Fitting an antibody to a helix and its neighboring loops on RusA

How do you grip a surface that is greasy in the middle and charged around the rim? This site on the endodeoxyribonuclease RusA offers a helix with exposed aromatic side chains, bordered by loops and by both acidic and basic residues. A binder has to cover the nonpolar part without stranding polar groups away from water.

The target sequence is: MKYSFTIPGRMRGLNEYIDSCRRNAKGGGRMKRKEQDWVVFCIRNKFRGVHIKHPVIIHYHWYEPNRRRDLDNIAGFGHKVIQDALVECGVLANDGWKEVCGFTDTFSVSQKEPYITVELEEVIR

The starting antibody Fv is: VH: EVQLVESGGGLVQPGGSLRLSCAASGFTLDYDLINWVRQAPGKGLEWVSYIFGPLDTTYYADSVKGRFTISRDNAKNSLYLQMNSLRAEDTAVYYCARRGRPDDDGESPWHWGQGTLVTVSS VL: DIQLTQSPSSLSASVGDRVTITCQASQDINYKLNWYQQKPGKAPKLLIYDADNLQTGVPSRFSGSGSGTDFTFTISSLQPEDIATYYCQQDDDLRPVTFGGGTKVEIK

Numbering runs sequentially along each chain. Antibody residues carry a VH or VL label, and unlabeled residues belong to the target. Every complex here is modeled, and every binding outcome is a prediction rather than a measurement.

In the starting model, VH L33, VH F52 and VL L94 meet the target's F41, while the third VH loop lies against W38. This design is the first running best, and each round alters whichever design holds that place.

Round 1 tries VH Y31F/P102F, and predicted affinity relative to the running best stays level. Without its hydroxyl, VH F31 still touches E113 but leaves P8. VH F102 lies against K34 and E35, whereas the proline met W38. The pair seems to trade contacts with no net gain, and it is not kept.

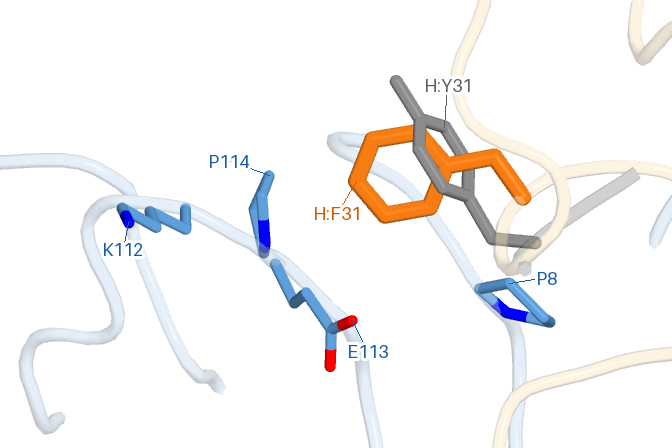
VH Y31F near target P8, K112, E113 and P114, with the old binder laid onto the new pose, the old side chain gray, the new one orange and target residues blue. Each close-up shows one of several predicted models, with close polar atoms joined by dashes; the text follows the consensus of the predictions, so the two can differ.

Round 2 combines VH F52M with VL L94I, and here the prediction is much worse binding. VH F52 had rested against P8, F41 and C42, and VL L94 against F41. The variant cannot be placed reliably, so there are no new contacts to read. Both replacements are hydrophobic, which suggests that shape matters too, though neither can be blamed alone. Both are dropped.

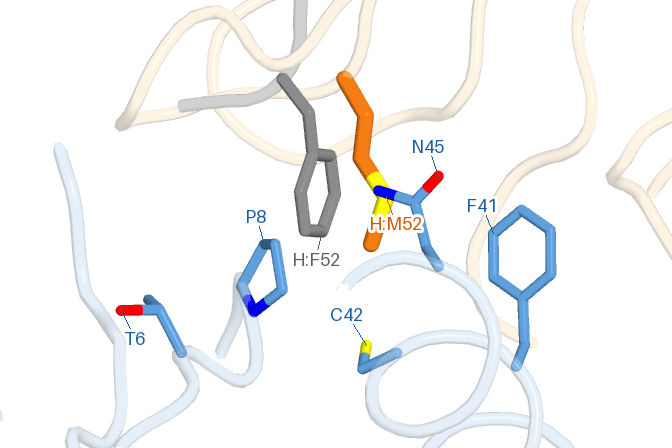
VH F52M with target T6, P8, F41, C42 and N45.

Round 3 tests VL Y31D, which is probably a weaker binder than the running best. The tyrosine only grazed R33 and D37, and the aspartate holds no lasting contact. Elsewhere, VL K32 leaves D37, while VH R99 gains F41 and VL D93 forms a salt bridge with R48. An added negative charge near D37 may be unwelcome, but these mixed changes give no clear explanation. The tyrosine stays.

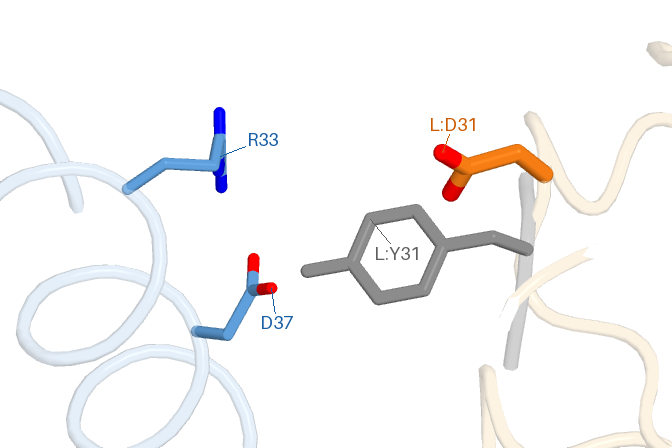
VL Y31D with target R33 and D37.

Round 4 applies VL N30Y/D92H, which is predicted to favor binding. Neither original residue had a stable hold on the target. Now VL Y30 lies against R33 and VL H92 hydrogen-bonds to D37, although VL K32 loses its packing there. An aromatic ring suits the long side chain of arginine, and histidine can donate a hydrogen bond to a carboxylate that aspartate would repel. Either or both could explain the gain, and the variant becomes the running best.

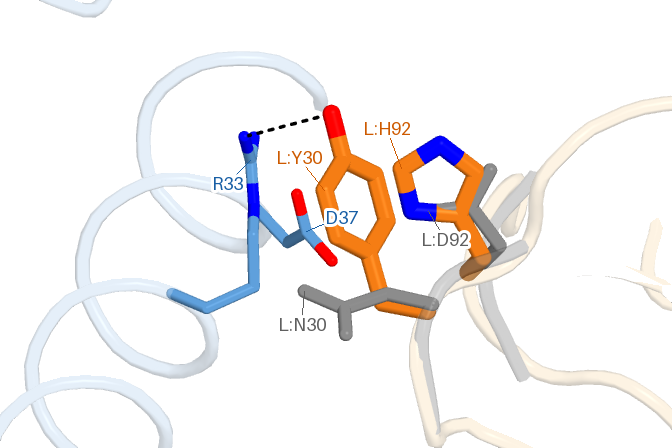
VL N30Y/D92H with target R33 and D37, the old binder laid onto the new pose.

Round 5 makes VH Y50Q, and computed affinity falls. The tyrosine pressed against F41 and N45 and hydrogen-bonded to N45, whereas glutamine only brushes them. The salt bridge from VL K32 to D37 also goes, as does some packing by VL L94 and VL R95. Glutamine can form hydrogen bonds, but it probably lacks the reach and flat surface needed here. It is discarded.

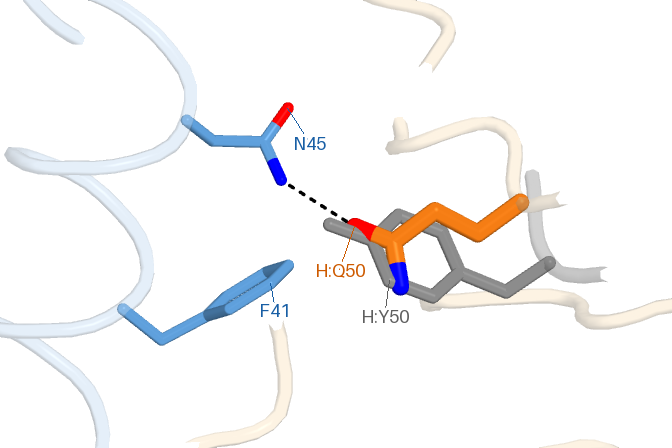
VH Y50Q with target F41 and N45.

Round 6 brings VH T57S, and the model says it binds better. Threonine simply leaned on N45, and serine keeps that contact while adding a hydrogen bond. VL R95 also switches its hydrogen bond from the R44 backbone to N45. Removing the methyl group plausibly lets the hydroxyl find a better angle. This is the new running best.

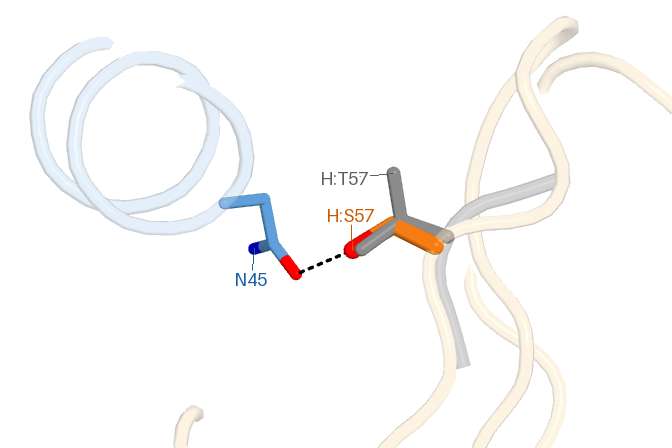
VH T57S with target N45.

Round 7 tries VH D30E/D103G, probably the weaker binder versus the running best. VH D30 sat close to the like-charged E113, and the glutamate makes no persistent contact. VH position 103 just skims R12 both before and after. The contacts do not explain the loss, although glycine might loosen the loop. Neither substitution is kept.

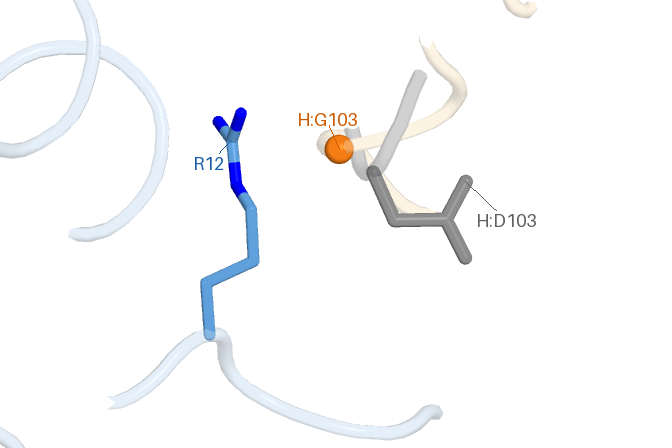
VH D103G with target R12.

Round 8 applies VL Y31D to the current running best, and it is predicted to strongly disfavor binding. In this background the tyrosine lies along R30, R33 and K34 and hydrogen-bonds to the backbone of R30 and K34. Aspartate keeps none of this, and the antibody shifts. VH Y50 loses F41 and VH S57 loses N45, which new contacts from VH P54 and VH D105 apparently cannot offset. The penalty may exceed that of round 3 because the tyrosine now does more. The running best stands.

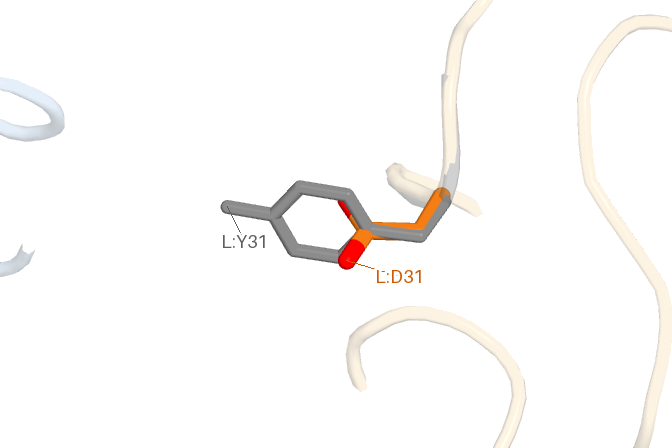
VL Y31D, the old binder laid onto the new pose, with no target residue near enough to draw.

Round 9 introduces VH Y31F/L55E/R101P/P102F, and predicted affinity rises. VH F31 keeps P8 and E113 and adds Y115, while VH E55 stays at the fringe. VH P101 gives up the arginine's salt bridge to E35 and hydrogen bond to the P8 backbone, and nestles against P8, G9 and W38. Where the old proline met K34 and W38, VH F102 spreads across I7, G9, R10, M11, E35 and W38.

The two phenylalanines made no net difference in round 1, so context seems to matter. Perhaps the new proline positions the neighboring ring, but no variant isolates that effect. All four substitutions enter the running best.

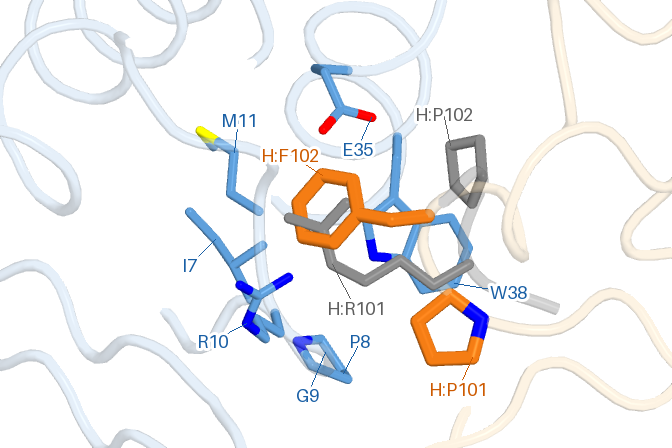
VH R101P/P102F with target I7, P8, G9, R10, M11, E35 and W38.

Round 10 tests VH T28S, and the forecast is that it binds about the same. Threonine hydrogen-bonded to E113, while serine only grazes K112 and E113. That bond seems to be worth little, perhaps because water can replace it. The threonine is retained.

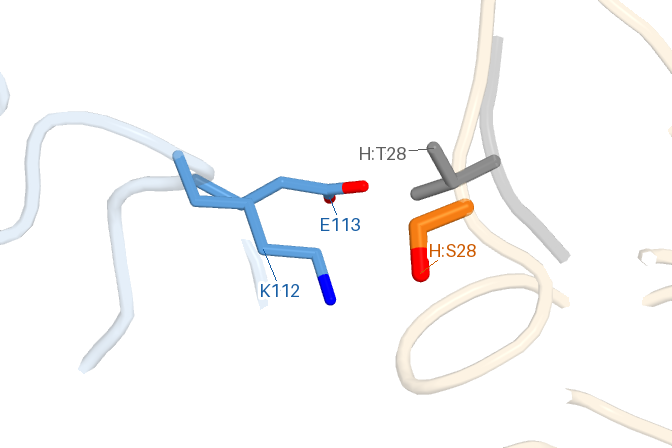
VH T28S with target K112 and E113.

Round 11 pairs VH F52H with VL D93S, and against the running best this is probably the weaker binder. VH H52 keeps P8, W38 and F41 and hydrogen-bonds to N45, but loses C42. VH P101 also leaves W38, and VL S93 gives up the aspartate's faint touch on R44. A polar ring in a nonpolar patch is a plausible cause, though the two effects cannot be separated. The pair is set aside.

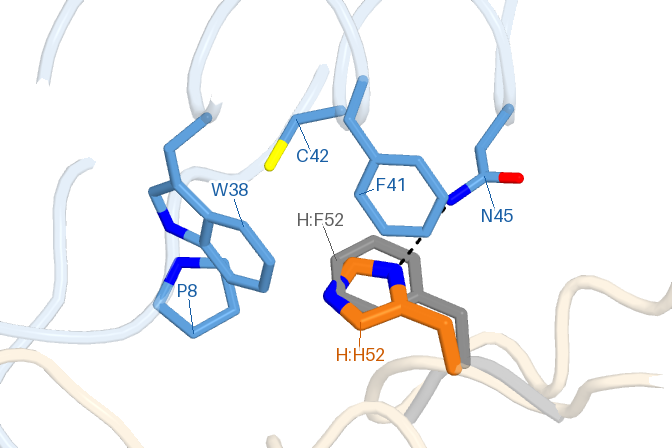
VH F52H with target P8, W38, F41, C42 and N45.

Round 12 applies VH D32S/R99G, which favors binding in the model. VH position 32 has no settled target contact before or after, and VH G99 hardly reaches W38, where the arginine had rested. VH F102 gains K34 and leaves I7, G9 and R10. These contacts do not account for the improvement, although removing bulk and charge might let the loops settle more comfortably. The variant becomes the running best.

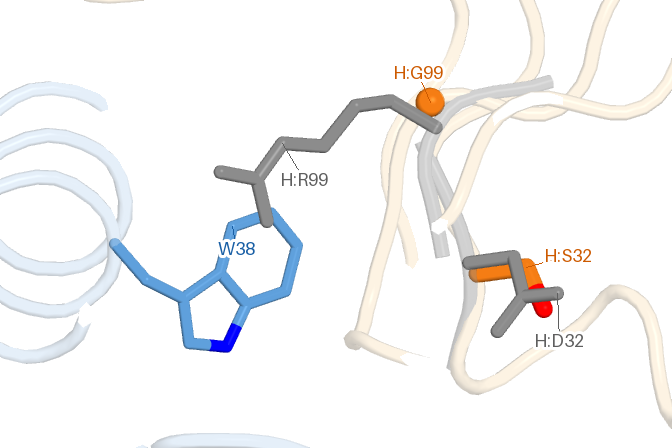
VH D32S/R99G with target W38.

Round 13 combines VH S57T/F102P/E107D with VL Y31D, and expected affinity stays level. VH T57 touches N45 without the serine's hydrogen bond, VH P102 keeps W38 but not K34, and VH D107 loses a backbone hydrogen bond to K34. This time VL D31 keeps the tyrosine's contact with R30 and adds a salt bridge to it. That pairing, absent in rounds 3 and 8, may offset the losses. The running best is unchanged.

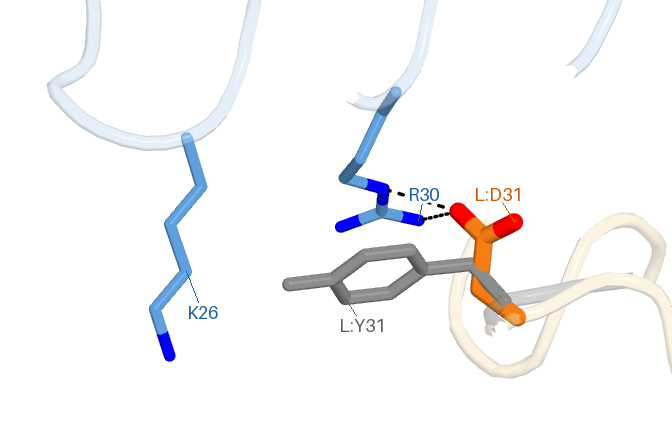
VL Y31D with target K26 and R30.

Round 14 tries VH T28N, and the prediction is about the same binding. Asparagine only brushes E113, losing the threonine's packing and hydrogen bond, while VH S57 gains a hydrogen bond to N45. As in round 10, the bond to E113 looks dispensable. The substitution is not carried forward.

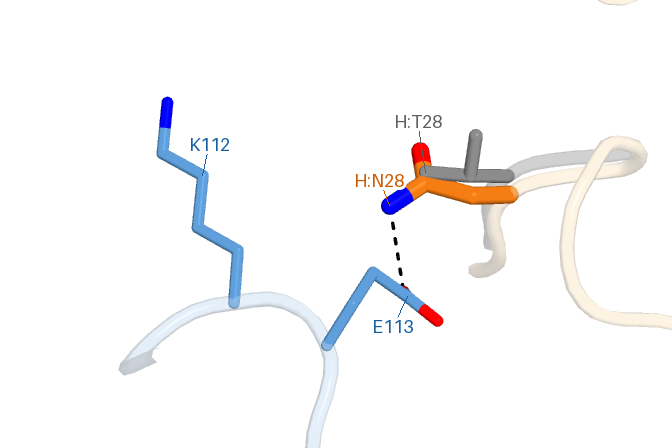
VH T28N with target K112 and E113.

The overall best is the design from round 12, carrying VH Y31F/D32S/L55E/T57S/R99G/R101P/P102F and VL N30Y/D92H. It is predicted to bind far better than the start, and its interface is modeled with confidence.

Its sequence is: VH: EVQLVESGGGLVQPGGSLRLSCAASGFTLDFSLINWVRQAPGKGLEWVSYIFGPEDSTYYADSVKGRFTISRDNAKNSLYLQMNSLRAEDTAVYYCARGGPFDDDGESPWHWGQGTLVTVSS VL: DIQLTQSPSSLSASVGDRVTITCQASQDIYYKLNWYQQKPGKAPKLLIYDADNLQTGVPSRFSGSGSGTDFTFTISSLQPEDIATYYCQQDHDLRPVTFGGGTKVEIK

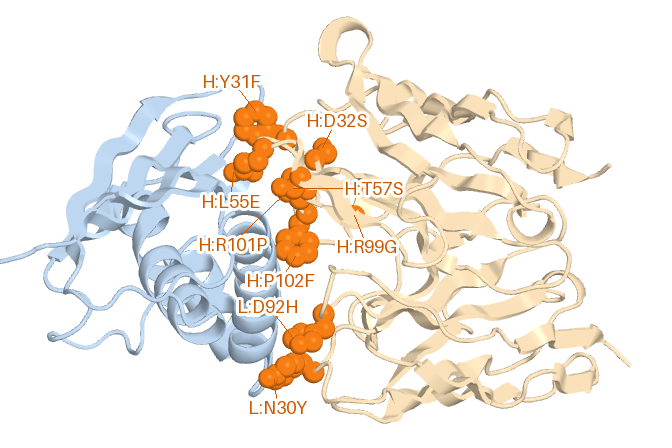
The whole final complex, with the target pale blue, the binder pale orange and side chains that differ from the start as orange spheres.

The predictions favor a binder that covers the target's P8, W38 and F41 with well-fitted nonpolar side chains. Phenylalanine at VH 52 and tyrosine at VH 50 sit at the center, supported by VH L33 and VL L94. VH F31, VH P101 and VH F102 extend that cover, though they are favored only as part of a group. Beside N45, the models prefer hydroxyls that can hydrogen-bond, supplied by VH Y50 and a small serine at VH 57.

Along the charged stretch of helix, they favor tyrosines at VL 30 and VL 31 against R33 and R30, and a hydrogen-bonding histidine at VL 92 facing D37. Opposite charges complete that edge, with VL K32 at D37, VL D50 at K34 and VL D52 at R30. Small, neutral residues at VH 32 and VH 99 are favored together, and VH 28 tolerates serine or asparagine.

The predictions argue against glutamine at VH 50 and against aspartate at VL 31 when it finds no positive partner. On the evidence of paired substitutions only, they also discourage replacing VH F52 with methionine or histidine, and combining VH D30E with VH D103G.